The target was a Streptomyces killer toxin-like beta/gamma crystallin domain-containing protein from Pseudonocardiaceae, and the starting design was a 74-residue minibinder. All structures and binding outcomes described here were computed, not measured.

Target sequence: MRKTNSGRMARAAGVVGALGVALTLTTTGMAQAATPGHLTICNHQGSSVTVKFPGRGGLSYSPGMGPTCTTFNSAGQGNERIDVFAGGRFLGSSIYNGQRGTEVHVVPGPSFYVS

Starting design: MKKYLAEYAEKDEETGYDIYDFFEVDGIKLRLVAEGTLKSPHELEVTFEGGATIEFNIKSMEEAEKFMEEFAPN

The binder's fifth strand lay alongside a target strand, with Thr53 and Glu55 forming backbone hydrogen bonds to target Ser62 and Ser60. Ala52 rested against target Pro63 and Phe72, Ile54 against target Tyr61 and Phe72, and helical Phe71 against target Ser74. The binder's Glu7, Glu10, Asp21 and Glu35 formed salt bridges among target Arg2, Arg8 and Arg11.

The variant p.Phe23Trp/p.Arg31Tyr/p.Gly51Asp ranked far worse than the starting design. Gly51 had skimmed target Ser62, Pro63 and Gly64, where a side chain may have been hard to accommodate. No reliable pose emerged, however, so the cause remained uncertain.

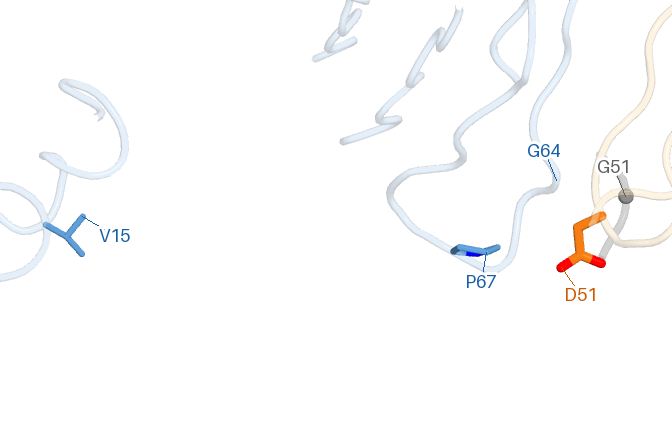
The p.Gly51Asp replacement near target Val15, Gly64 and Pro67, with the old side chain gray, the new one orange and target residues blue. The close-ups each come from a single predicted structure, whose polar contacts are dashed; the description keeps to bonds found in a majority of the models.

With p.Asp12Asn/p.Glu35Met/p.Ile54Phe, the design ranked far worse and could not be placed with confidence. Methionine could not reproduce the salt bridge from Glu35 to target Arg11, and phenylalanine may have crowded the space Ile54 filled beside target Tyr61 and Phe72.

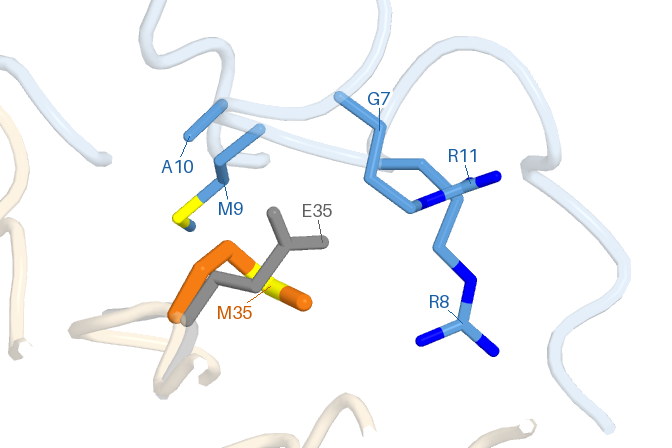
The p.Glu35Met replacement, laid onto the earlier pose, near target Arg8, Met9 and Arg11.

The combination p.Ala9Gln/p.Asp21Tyr/p.Glu55Val ranked worse. The binder shifted, and Tyr21 only grazed target Gly7 and Arg8, whereas aspartate had paired with that arginine. Val55 kept the backbone bond to target Ser60, so the lost charge pair was a plausible cost.

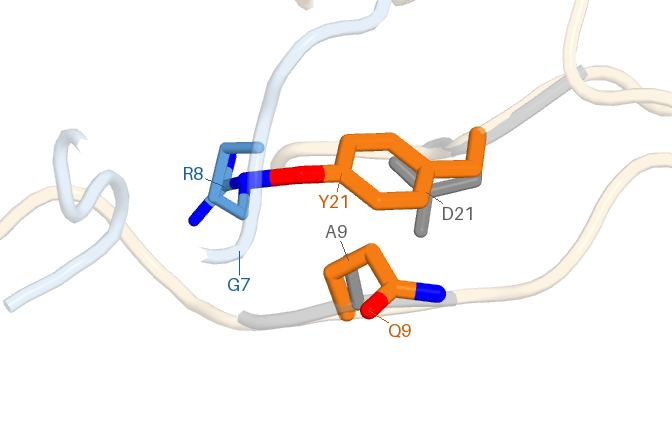
The p.Asp21Tyr and p.Ala9Gln replacements near target Gly7 and Arg8, with the old binder laid onto the new pose.

A variant carrying p.Ala9Val/p.Ala34Asp/p.Glu55Asn also ranked worse. Asn55 preserved the strand pairing, but positions 9 and 34 lost faint contacts with target Arg8 and Met9. In the altered pose, Glu35 no longer bridged to target Arg11, suggesting an indirect penalty.

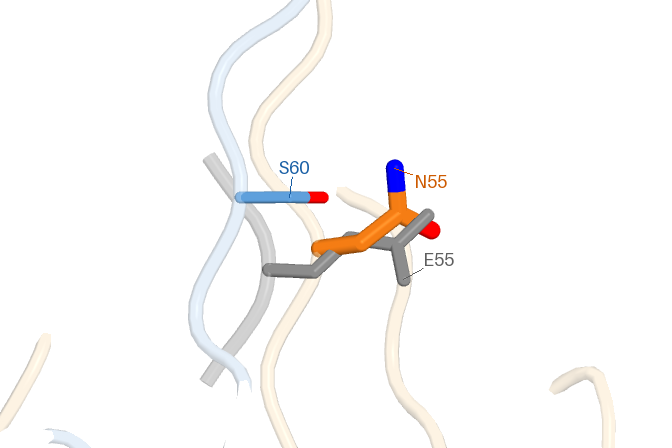
The p.Glu55Asn replacement beside target Ser60.

For p.Gly51Phe/p.Glu55Tyr/p.Pro73His, the ranking was far worse. Two aromatic rings entered the strand that paired with the target, and Pro73 had lightly touched target Asn73. Crowding at position 51 was again conceivable, but there was no dependable pose to examine.

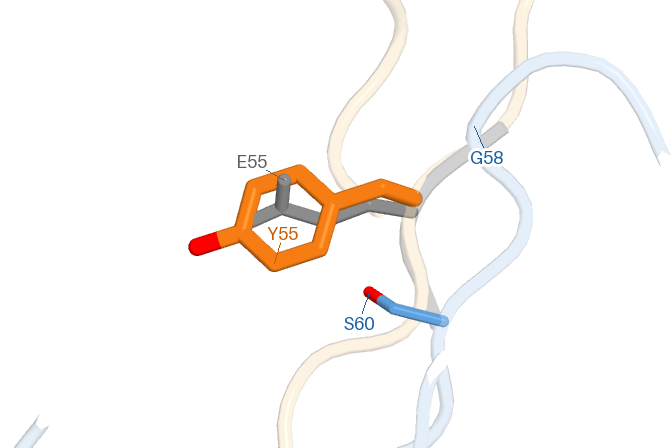
The p.Glu55Tyr replacement, laid onto the earlier pose, near target Gly58 and Ser60.

The pair p.Glu35Asp/p.Phe67His ranked worse. In a shifted pose, Asp35 lay against target Met9, without the glutamate's contact with target Arg8 or its salt bridge to Arg11. Aspartate retained the charge but was one carbon shorter, so reach may have mattered. Neither residue at position 67 touched the target consistently.

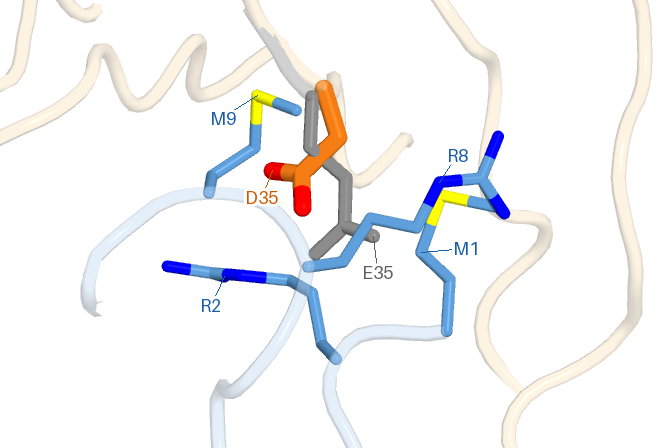
The p.Glu35Asp replacement near target Arg2, Arg8 and Met9, with the old binder laid onto the new pose.

Introducing p.Gly51Tyr/p.Glu70Ser made the design rank worse. The binder moved, and the large tyrosine merely brushed target Ala12, Ser62 and Gly64, gaining no substantial packing over glycine. Position 70 remained peripheral, near target Asn73.

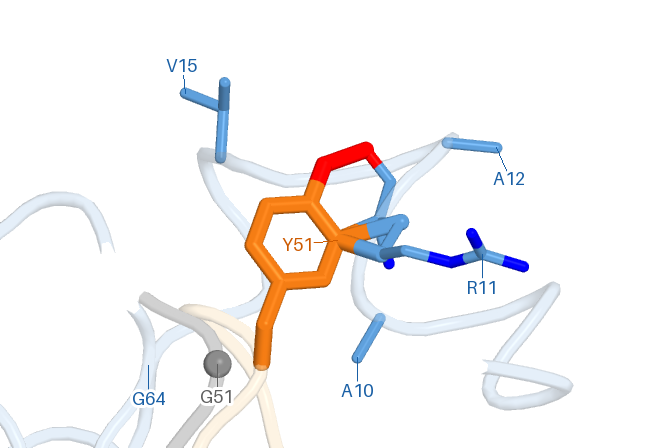
The p.Gly51Tyr replacement near target Ala12, Val15 and Gly64.

The variant p.Phe23Tyr/p.His42Thr/p.Glu55Arg ranked better and became the parent sequence. Arg55 kept the backbone bond to target Ser60 and added hydrogen bonds to Ser60 and Ser62, although Ala52 left target Pro63. Arginine's long, hydrogen-donating side chain suited these serines. Positions 23 and 42 made no lasting target contact, making Arg55 the likeliest contributor, though it was not tested alone.

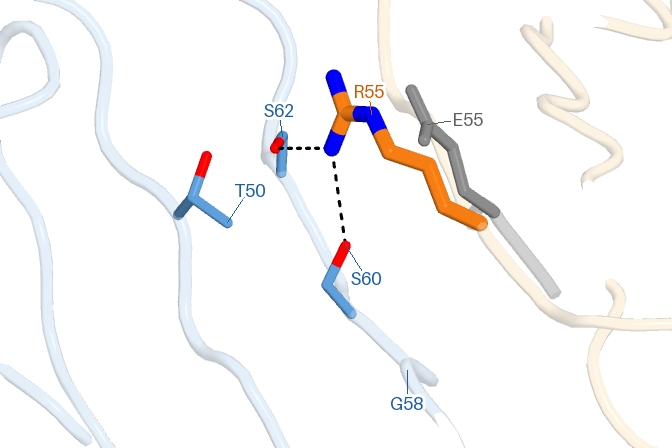
The p.Glu55Arg replacement near target Thr50, Ser60 and Ser62.

Against this parent sequence, p.Leu32Glu/p.Arg55Glu ranked worse. Restoring glutamate removed the added serine bonds, while Glu32 lost leucine's hydrophobic contact with target Met9. The shifted binder also lost the bond from Glu70 to target Ser74. New packing against target Leu59, Pro63 and Phe72 apparently did not compensate.

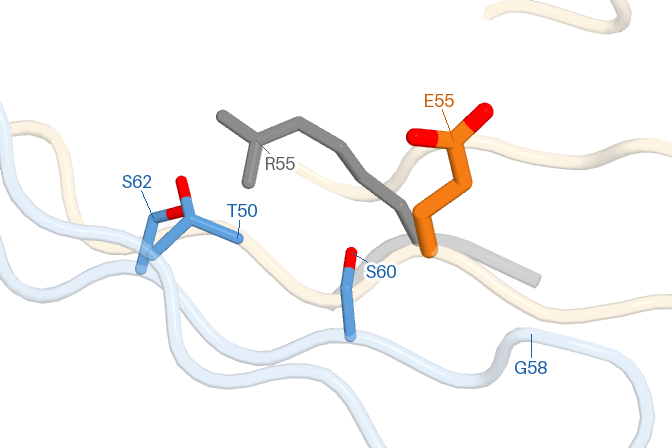
The p.Arg55Glu replacement near target Thr50, Ser60 and Ser62.

Next, p.Asp12Glu/p.Ala52Glu/p.Glu70Thr ranked worse. Glu52 still met target Phe72, but brought a charge to a nonpolar surface, probably a poorer match than alanine. Thr70 lacked the glutamate's hydrogen bond to target Ser74, and the pose changed.

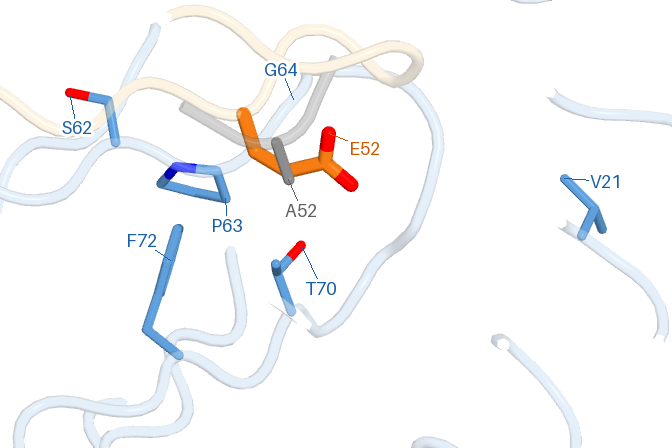
The p.Ala52Glu replacement near target Pro63, Thr70 and Phe72.

The design ranked worse with p.Phe48Gly/p.Thr53Met. Met53 retained the backbone bond and added packing against target Ser62, while Gly48 lost a slight contact with target Ala12. The binder shifted and Glu70 released target Ser74. Glycine may have loosened the fourth strand, but the contacts gave no clear explanation.

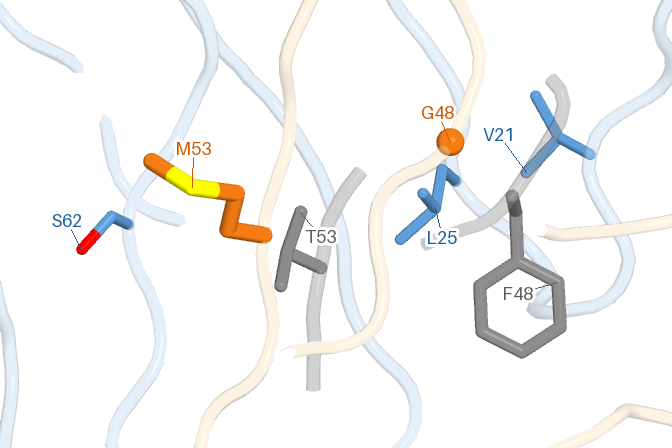
The p.Thr53Met and p.Phe48Gly replacements with target Val21, Leu25 and Ser62.

The variant p.Phe48Asp/p.Phe71Leu ranked better and was carried forward as the parent sequence. Phe48 had hardly reached target Ala12, whereas in the new pose Asp48 nestled against target Gly17, Ala18 and Leu19 and hydrogen-bonded to the backbone of the last two. A short carboxylate is well suited to a loop's exposed amide groups. Leu71 still touched target Ser74, although positions 70 and 71 lost their hydrogen bonds to it. The contacts thus pointed toward Asp48, without isolating it.

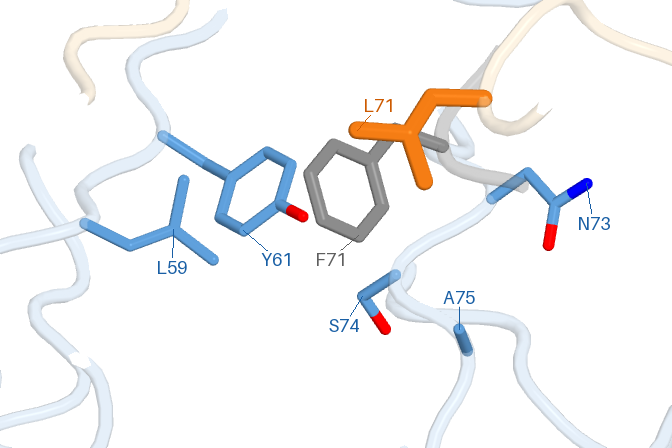
The p.Phe71Leu replacement near target Leu59, Tyr61 and Ser74.

With p.Val46Pro/p.Ala52Phe, the ranking was far worse, and no trustworthy pose was found. Val46 had leaned on target Leu19, and proline, lacking an amide hydrogen, could have disrupted its strand. Phenylalanine may also have been too large for alanine's place against target Phe72.

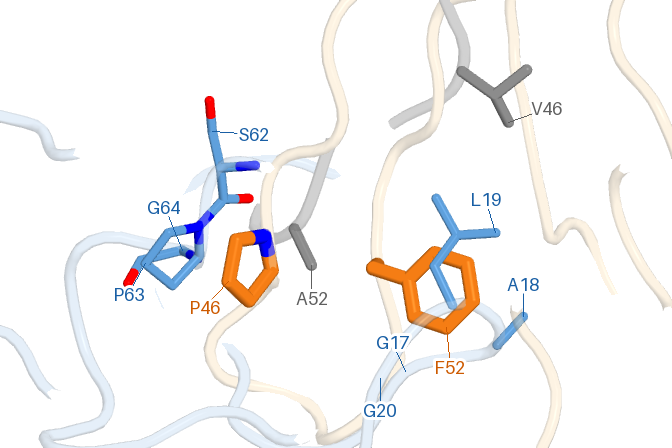
The p.Ala52Phe and p.Val46Pro replacements, laid onto the earlier pose, near target Leu19, Ser62 and Pro63.

The combination p.Glu49Lys/p.Phe56Thr/p.Glu70Asn ranked far worse. The charge reversal at loop position 49 ended light contacts with target Ala12 and Val16, while Thr56 stayed marginally beside target Leu59. Asn70 bonded to the backbone of target Asn73, but in the shifted pose Arg55 lost a hydrogen bond to target Ser60 and Asn57 lost its bond to target Gly57. A weakened strand edge may have outweighed the gain at the helix.

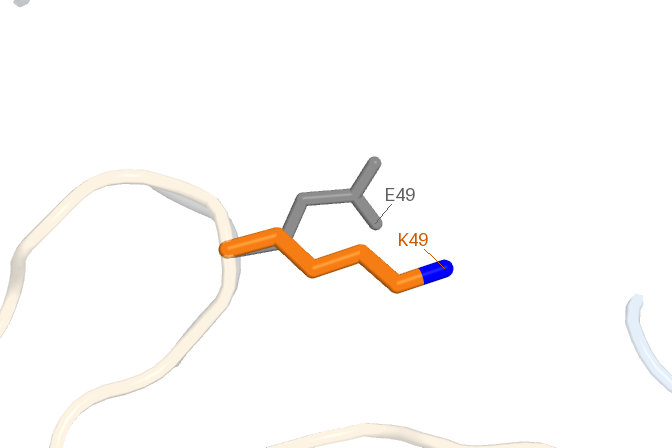
The p.Glu49Lys replacement, with the old binder laid onto the new pose and no target residue close enough to draw.

The pair p.Glu49Tyr/p.Ala52Ile likewise ranked far worse, leaving the binder's placement uncertain. Tyrosine put a ring where Glu49 had skirted target Val16, and isoleucine added branched bulk facing target Phe72. Every larger residue tried at position 52 had accompanied a decline, consistent with limited room, although each came with other replacements.

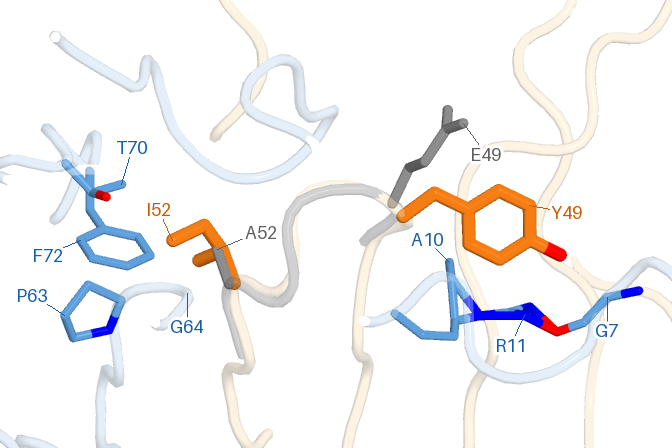
The p.Ala52Ile and p.Glu49Tyr replacements, laid onto the earlier pose, near target Arg11, Pro63 and Phe72.

The variant p.Leu30Arg/p.Ala34Gly/p.Thr47Val ranked better and became the parent sequence. Arg30 stayed clear of the target, Gly34 newly grazed target Val15 and Leu19, and Val47, like threonine, only brushed target Leu19. As the pose adjusted, Glu49 settled against target Val16 and Pro73 against target Asn73. The benefit may have come from closer seating, since the replaced residues themselves explained little.

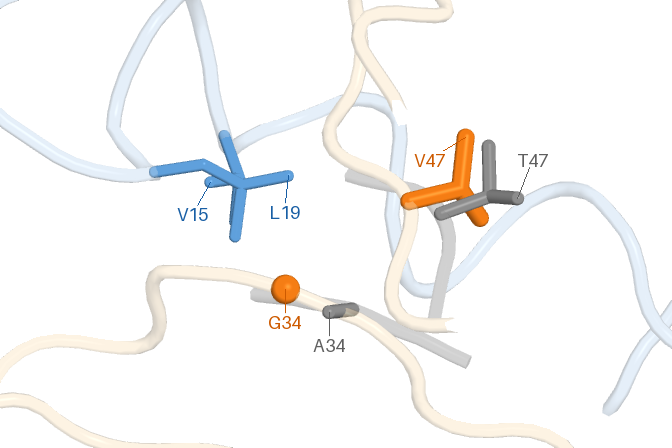
The p.Thr47Val and p.Ala34Gly replacements near target Val15 and Leu19.

For p.Glu10Gly/p.Arg55Leu/p.Pro73Thr, the ranking was far worse. Gly10 gave up salt bridges to target Arg2 and Arg8, Leu55 kept only the backbone bond to target Ser60, and Thr73 lost touch with target Asn73. The shifted binder found new packing on target Val21 and Leu23, which seemingly could not offset these losses.

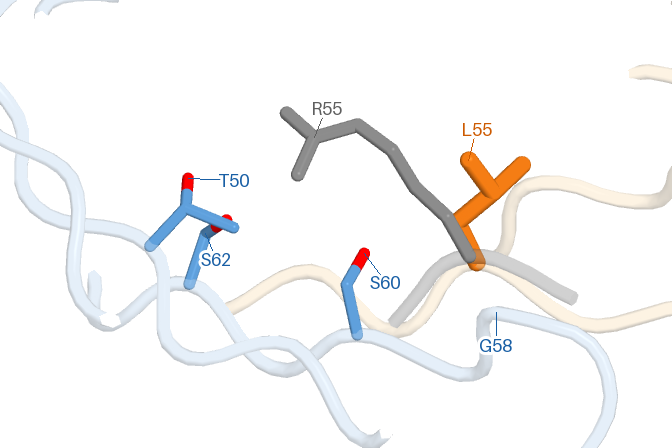
The p.Arg55Leu replacement near target Thr50, Ser60 and Ser62.

The best design therefore carried p.Phe23Tyr/p.Leu30Arg/p.Ala34Gly/p.His42Thr/p.Thr47Val/p.Phe48Asp/p.Glu55Arg/p.Phe71Leu. It ranked far better than the starting design, and its interface was predicted with confidence.

Final design: MKKYLAEYAEKDEETGYDIYDFYEVDGIKRRLVGEGTLKSPTELEVVDEGGATIRFNIKSMEEAEKFMEELAPN

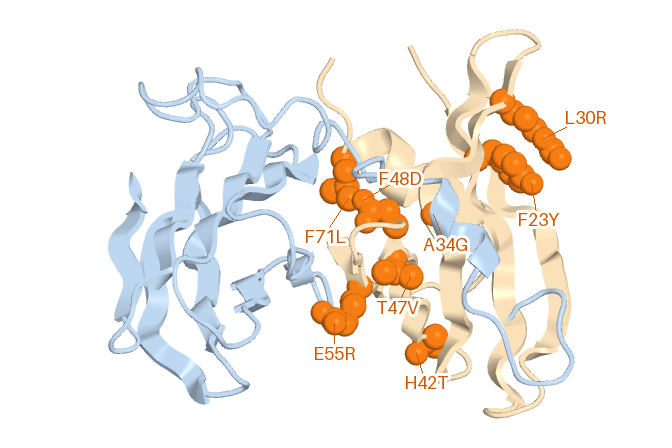
The whole final complex, with the target pale blue, the binder pale orange and side chains that differ from the start shown as orange spheres.

The predictions favored a binder whose fifth strand paired with target Ser60 and Ser62 through positions 53 and 55, with arginine at 55 supplying extra hydrogen bonds. Around it, they favored a small Ala52 against target Phe72 and nonpolar Ile54, Phe56 and Phe67 covering target Leu19, Leu59, Tyr61 and Phe72, with Leu71 and Pro73 meeting target Ser74 and Asn73. The target loop from Val15 to Leu19 was best served by hydrophobic Leu32, Val33 and Val46, together with Asp48 and Glu49 bonding to its backbone. Glutamates at 10 and 35 complemented target Arg2 and Arg8.

Although no replacement was tested alone, the predictions argued against adding a side chain at 51, enlarging 52, placing proline at 46, exchanging Glu49 for lysine or tyrosine, giving up Arg55, and removing or shortening the acidic side chains that faced the target's arginines.